# Designing a minibinder against a Chloroflexota FHA domain

The site on this FHA domain-containing protein from Chloroflexota mixes positively charged arginines with nonpolar leucine, valine and isoleucine, spread over loops and strands. A binder faces the problem of accommodating the charges while covering the greasy side chains between them.

Target sequence: MSDLLLPRPLLIRLHEDVERAEYLLEQDRYTIGRLAGVCEILVRRPTVSRIHARLERVGSHFVLHDLSRNHTFVNHTLLTGPYTLADRDVIGLSSPEPLLRFIDSDPTLVTAGPLHLDENSMRFLWDHRPLDLTPSQWRLLNYLYQHRGQVCTREQCAQAIWGAEYLPGMDAENLDKVVSGLRARLRDVDPEADPIEVRRGVGYMLRTA

Starting binder, a 72-residue helical minibinder: MSEQLEKLKEELEALLEKDLTRAEWLEEGSEIFEKLTDFYEANKDEMSEEEKKFAEEVMEFFLKSFERVMSQ

The predicted pose of the binder on its target:
């Protein structure tokens, strides 16, 4: 990953069970699974189906299709239909654990300023100071962080927090409470911290630096 | 024809008669395909030309069928 000019879009490996470190998505179709000779993206994990998922280019986007018995996950959330991948989405196969990341932008242009995720501890830091987050606050911040610089709809944010327990309409006030709490945790460590933008009528965005 | 190829032929014939969902067909078909390719790679130097041709034709059938099914 020292070569910042790898062609976009691409998938990058997040786990050693995935055969290659990077997959340049130059073709229109890719199959993901355990079966050599059929799948271009090989994953050596017994719970992954032989033919688990398929990427198809549709216009300027890639759409992910689940073909498996044990399910496919995007951003830790169960996939229930075809899904258009967004920059920095993570993909899990048979479990929410991410195995691949979709990249469609230059990563050197997308920073979150003082906010960083320490991947060893899975803990967020603001200017090197750890944030003490509830599970709901952590899931929201992680979703915004993985999609920093992009507006995340209220539904997307709610899905990130509550996943399979998400009920549209019931979560509207609860989302705003989680956001308010998250902002409070940021201000506990830095009173000037205000990295989460509201986009009225749409959702929230983590500001890039 | 070897006993293993006859078993795989029977499995293929059974698969073709089933009324399966896309996911079920991909699961069962990919299992047969994997058994066939494993057998072919392990035994191709000892297989007759007729046996190799049969195996290769079935593998091609599956590859085309996987593509067609995944595109539906």
């Amino acid at each position: 990953m020292s070569d910042l000019l790898l062609p976009r879009p691409l998938l990058i490996r997040l786990h050693e069970d995935v055969e290659r470190a990077e997959y340049l998505l130059e073709q229109d179709r890719y199959t993901i699974g355990r079966l050599a000779g059929v799948c271009e993206i090989l994953v050596r994990r017994p719970t992954v189906s032989r033919i688990h998922a398929r990427l198809e280019r549709v216009g300027s986007h890639f759409v992910l299709h689940d073909l498996s018995r044990n399910h496919t996950f995007v951003n830790h959330t169960l996939l229930t239909g075809p899904y258009t991948l967004a920059d920095r989405d993570v993909i899990g196969l048979s479990s929410p654990e991410p195995l691949l990341r979709f990249i469609d932008s230059d990563p050197t242009l997308v920073t979150a300023g003082p906010l960083h995720l320490d991947e060893n501890s899975m803990r967020f830091l603001w200017d090197h100071r750890p944030l003490d987050l509830t599970p709901s606050q952590w899931r929201l911040l992680n979703y915004l962080y993985q999609h920093r610089g992009q507006v995340c709809t209220r539904e997307q944010c709610a899905q990130a927090i509550w996943g399979a327990e998400y009920l549209p309409g019931m979560d509207a006030e609860n989302l705003d409470k989680v956001v308010s709490g998250l902002r409070a945790r940021l201000r506990d460590v830095d009173p000037e911290a205000d990295p989460i933008e509201v986009r009225r009528g749409v959702g929230y965005m983590l500001r890039t630096a | 024809m070897s006993e293993q190829l006859e078993k795989l032929k029977e499995e293929l014939e059974a698969l073709l008669e089933k009324d399966l969902t896309r996911a079920e067909w991909l699961e069962e078909g990919s299992e047969i395909f994997e058994k066939l390719t494993d057998f072919y790679e392990a035994n191709k130097d000892e297989m007759s030309e007729e046996e190799k041709k049969f195996a290769e034709e079935v593998m091609e059938f599956f590859l085309k069928s996987f593509e067609r099914v995944m595109s539906q």

All structures and binding effects here are computed, not measured, and may be mistaken. The starting binder meets the target through helices 2 and 3. Each variant is built on the best design so far and compared with it.

## 1. A23Q and E27D

The variant A23->Q/E27->D ranks far lower than the start. In helix 2, A23 originally grazes target L67, while E27 forms a salt bridge with target R50 and rests against R69. The variant cannot be placed reliably on the target, and this pair alone does not show which mutation is responsible.

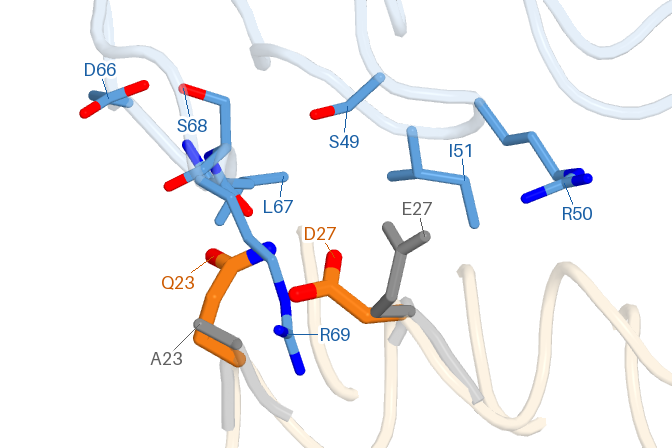
A23->Q/E27->D overlaid on the earlier pose near target R50, L67 and R69, with old side chains gray, new ones orange and target residues blue. Only one of the repeated predictions is pictured each time, with dashes for its possible hydrogen bonds; the text goes by what most predictions agree on, which may be fewer bonds.

## 2. E27Y and F66Y

With E27->Y/F66->Y, predicted binding is much weaker. Tyrosine at 27 removes the charge that pairs with target R50. In helix 3, F66 lies against target V38 and I51, and tyrosine adds a hydroxyl at that nonpolar contact. Either could explain why no dependable pose emerges.

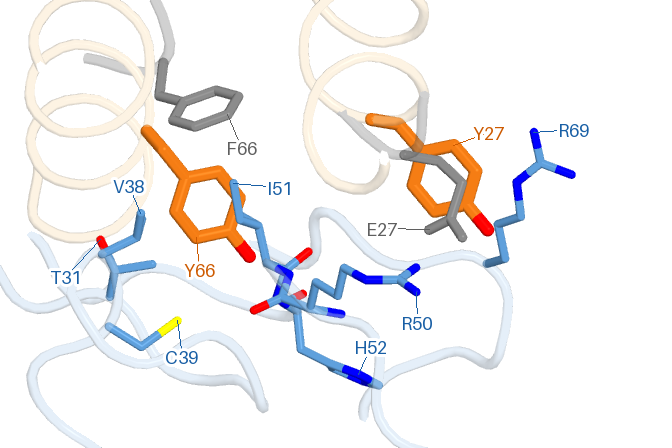
E27->Y/F66->Y overlaid on the earlier pose near target V38, R50, I51 and R69.

## 3. A23Q

On its own, A23->Q is far inferior by the score. Exchanging alanine's light touch on target L67 for a longer, polar side chain leaves the pose uncertain, perhaps for lack of room. This mutation is enough to account for the first variant's result, so E27->D remains an open question.

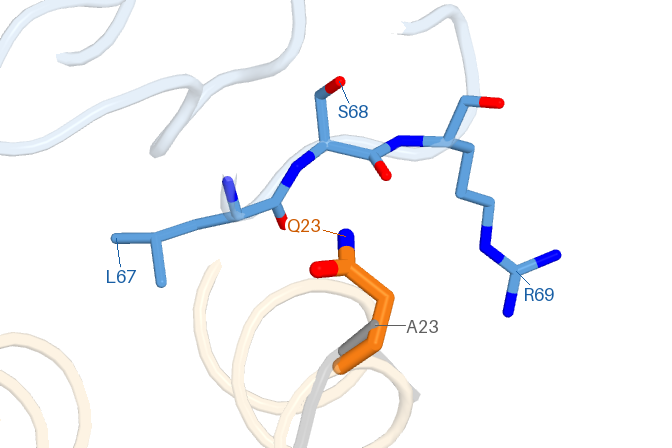
A23->Q overlaid on the earlier pose beside target L67, S68 and R69.

## 4. E24Q and E31S

E24->Q/E31->S ranks well below the start. Both glutamates sit in helix 2, with E24 brushing target R69 and E31 leaning on target R50. The variant has no settled position. Removing negative charge near arginines is a plausible cause, even though neither glutamate forms a salt bridge.

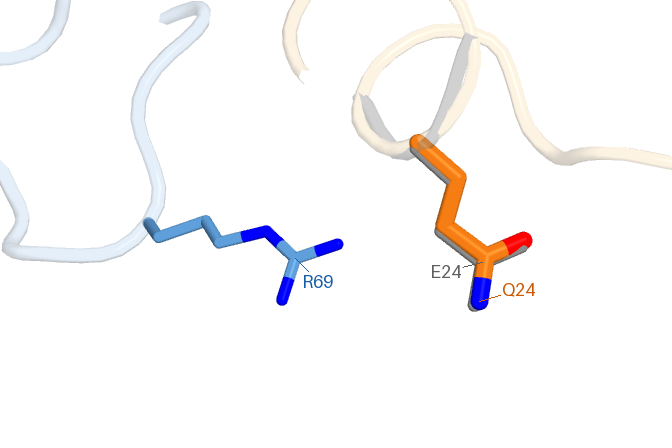
E24->Q overlaid on the earlier pose beside target R69.

## 5. S30I and F33W

Predicted binding is far weaker for S30->I/F33->W. In helix 2, the small S30 fits against target R50 and I51, and F33 covers target L35 and V38. Both replacements add bulk and may crowd these loops, though the modelled complex is too uncertain to show a clash.

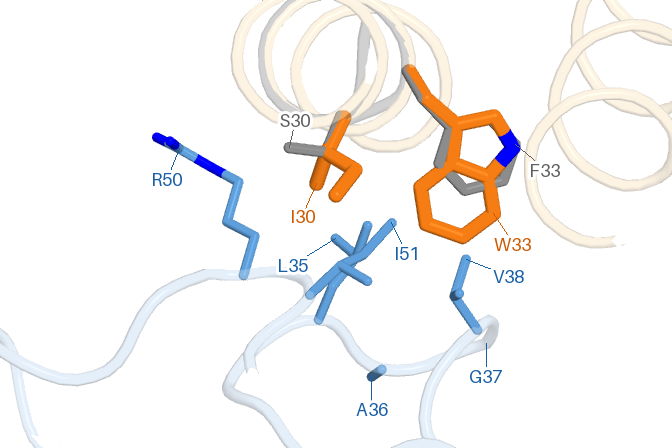
S30->I/F33->W overlaid on the earlier pose near target L35, V38, R50 and I51.

## 6. A23G and E67M

The pair A23->G/E67->M is inferior by the score, again without a trustworthy pose. Glycine gives up the methyl group near target L67 and tends to loosen helices. Methionine cannot replace the salt bridges from binder E67, in helix 3, to R29 and R54 on the target's strands. Either loss may contribute.

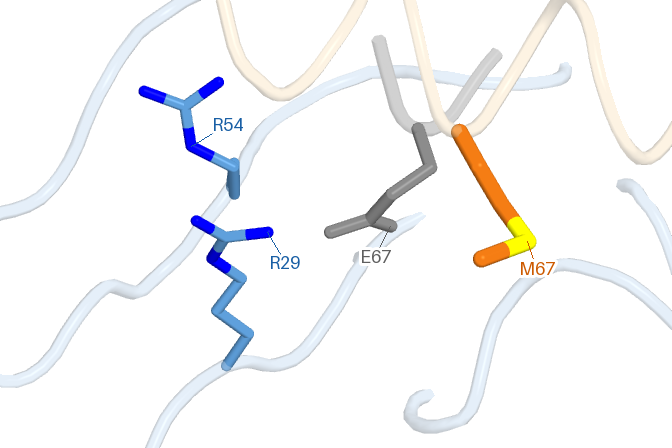
E67->M with target R29 and R54.

## 7. S71Q

S71->Q ranks much lower. The serine, at the end of helix 3, only skims target E56, yet with glutamine the binder's placement becomes unreliable. So slight a contact does not explain so large a drop.

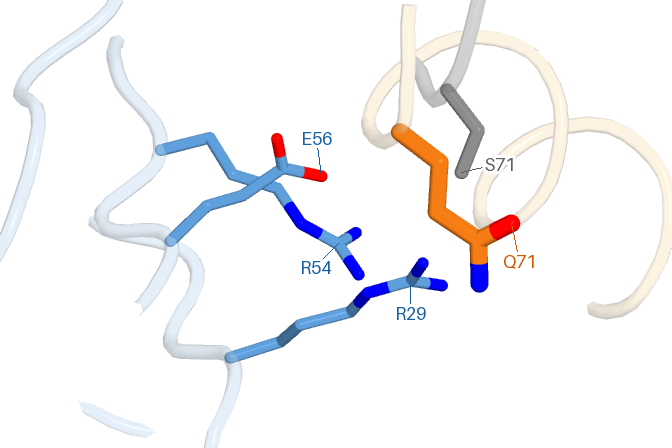
S71->Q overlaid on the earlier pose near target R29, R54 and E56.

## 8. L26E

For L26->E, predicted binding is much weaker. The helix 2 leucine nestles against target I51 and L67, and the glutamate variant finds no clear pose. A carboxylate probably suits this nonpolar patch poorly, despite the arginines elsewhere in the site.

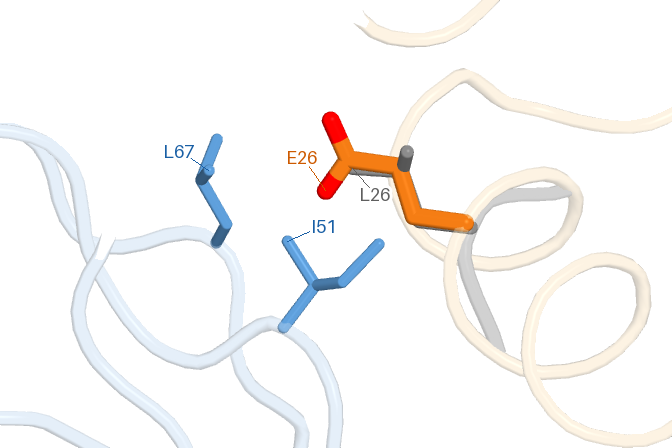
L26->E overlaid on the earlier pose beside target I51 and L67.

## 9. L26V and E34D

By the score, L26->V/E34->D is far inferior. Valine stays nonpolar but may fall short of target I51 and L67. E34, also in helix 2, lies against target L35 and forms a salt bridge with R50, which the shorter aspartate may struggle to keep. With the pose unresolved, neither idea can be checked.

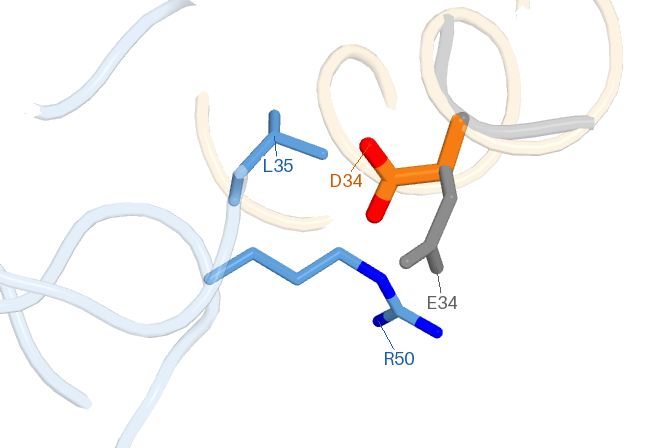
E34->D overlaid on the earlier pose beside target L35 and R50.

## 10. S30D and E67Q

S30->D/E67->Q ranks far lower and yields no convincing complex. Aspartate at 30 would be near target R50, but also against the nonpolar I51. Glutamine at 67 keeps glutamate's shape while losing the charge that pairs with target R29 and R54. Both neutral replacements of E67 fare poorly, though each comes with a second mutation.

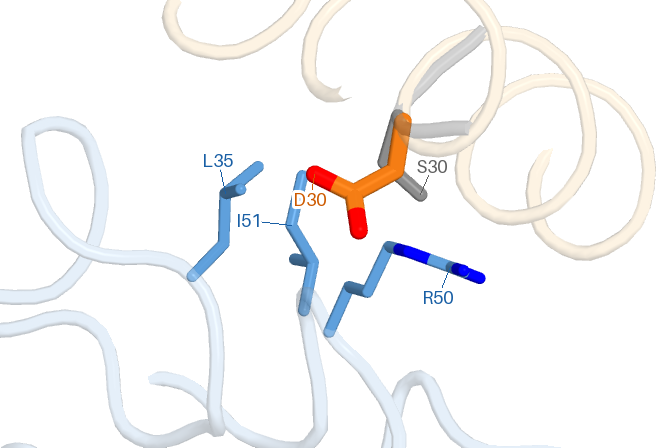
S30->D overlaid on the earlier pose near target L35, R50 and I51.

## 11. F66W and M70W

F66->W/M70->W makes predicted binding far weaker. In helix 3, F66 contacts target V38 and I51, and the flexible M70 lies along target R54 and L67. The variant cannot be positioned with confidence, possibly because the tryptophans are too large for these spaces.

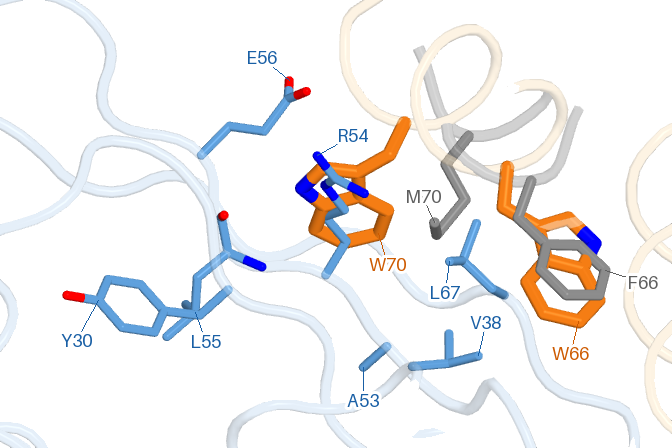
F66->W/M70->W overlaid on the earlier pose near target V38, R54 and L67.

## 12. E27D and L63K

E27->D/L63->K is superior by the score and becomes the best design so far. D27 keeps the salt bridge to target R50 and adds one to R69, which E27 only rested against. In helix 3, L63 grazes target G37 and V38, whereas K63 makes no lasting contact. The shorter acid may sit better between the arginines, but the gain cannot be assigned to either mutation alone. Both are carried forward.

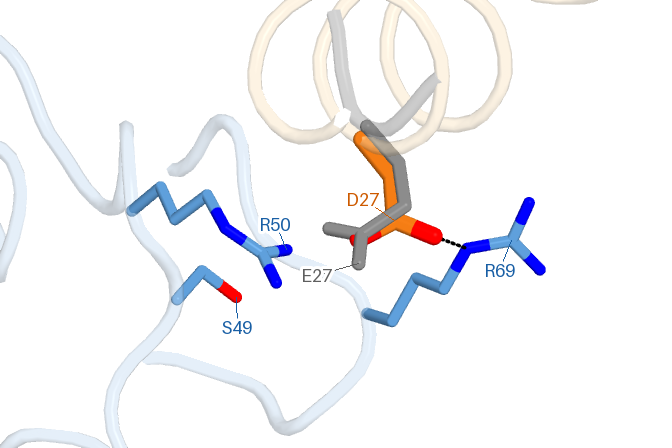
E27->D with target S49, R50 and R69.

## 13. E28D

E28->D ranks lower than the best design so far. In helix 2, a faint contact with target R69 becomes a salt bridge, but binder F66 loses its packing against target V38. That loss may outweigh the new charge pair, suggesting that an added salt bridge has to be judged across the whole interface.

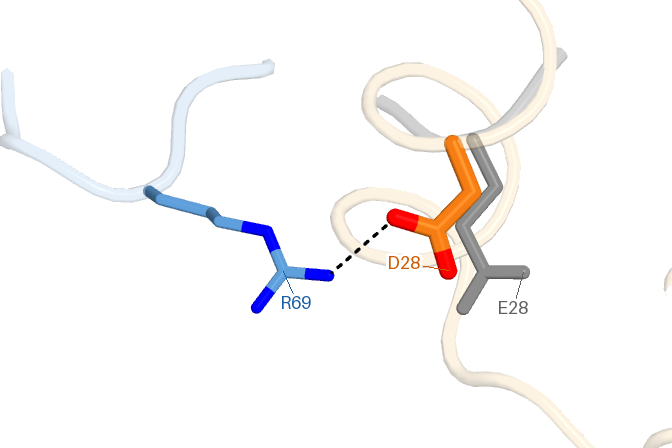
E28->D with target R69.

## 14. S2N and L16F

With S2->N/L16->F, predicted binding is weaker. Position 2, in a loop, and position 16, in helix 1, make no steady contact with the target before or after. Binder R22 loses its contact with target L67, hinting at an indirect shift, but the contacts leave the cause unclear.

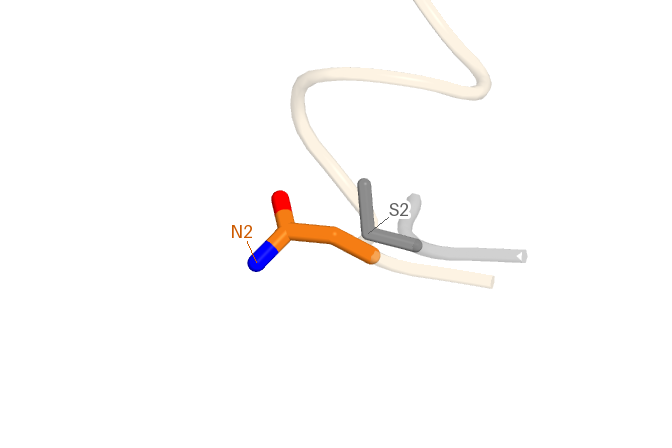
S2->N, with no target residue near enough to be drawn.

## 15. T37Y

T37->Y ranks higher and is kept. The helix 2 threonine has no stable contact, whereas tyrosine reaches target A36 and G37, whose minimal side chains likely leave room for a flat ring. Binder F33 also gains contact with target G37, and binder E34 adds a salt bridge to target R34.

Toward the other end of the helix, binder R22, E24 and L26 lose contact with target L67, R69 and I51, respectively. The closer fit to the loop around target A36 appears to more than compensate.

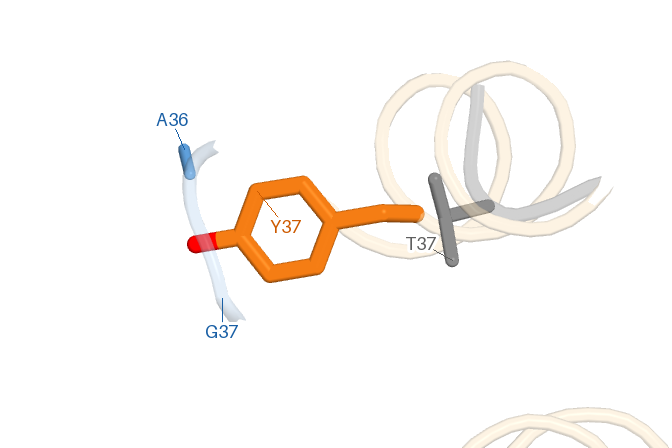
T37->Y with target A36 and G37.

## What the target wants from a binder

The best design overall carries E27->D/T37->Y/L63->K. It ranks far higher than the start, and its interface is predicted with confidence.

Final binder: MSEQLEKLKEELEALLEKDLTRAEWLDEGSEIFEKLYDFYEANKDEMSEEEKKFAEEVMEFFKKSFERVMSQ

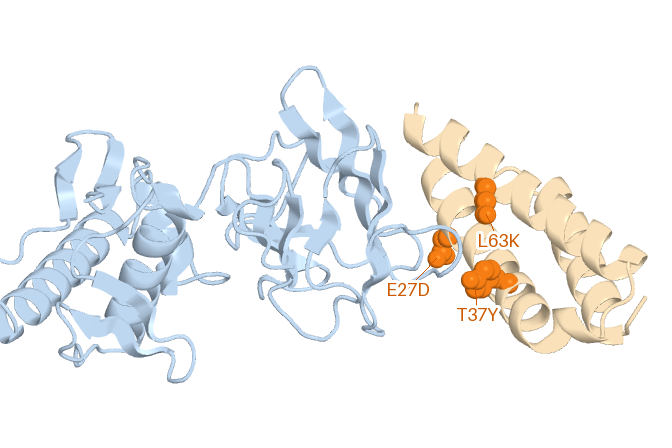
The final complex, with the target pale blue, the binder pale orange and side chains that differ from the start as orange spheres.

The predictions favor acids placed to meet the target's arginines: binder D27 with R50 and R69, E34 with R34 and R50, and E67 with R54. Binder E31 also lies against target R50.

Between the charges, they favor nonpolar side chains of fitting size. Binder F33 covers target L35, G37 and V38, F66 meets V38 and I51, and M70 rests on R54 and L67. A small serine at 30 fits beside target R50 and I51, and tyrosine at 37 extends the interface over target A36 and G37.

Single mutations argue against glutamine at binder positions 23 and 71, glutamate at 26 and aspartate at 28. Paired mutations suggest, less firmly, avoiding extra bulk at 30, 33, 66 and 70, and avoiding neutral replacements for the acids that face arginines.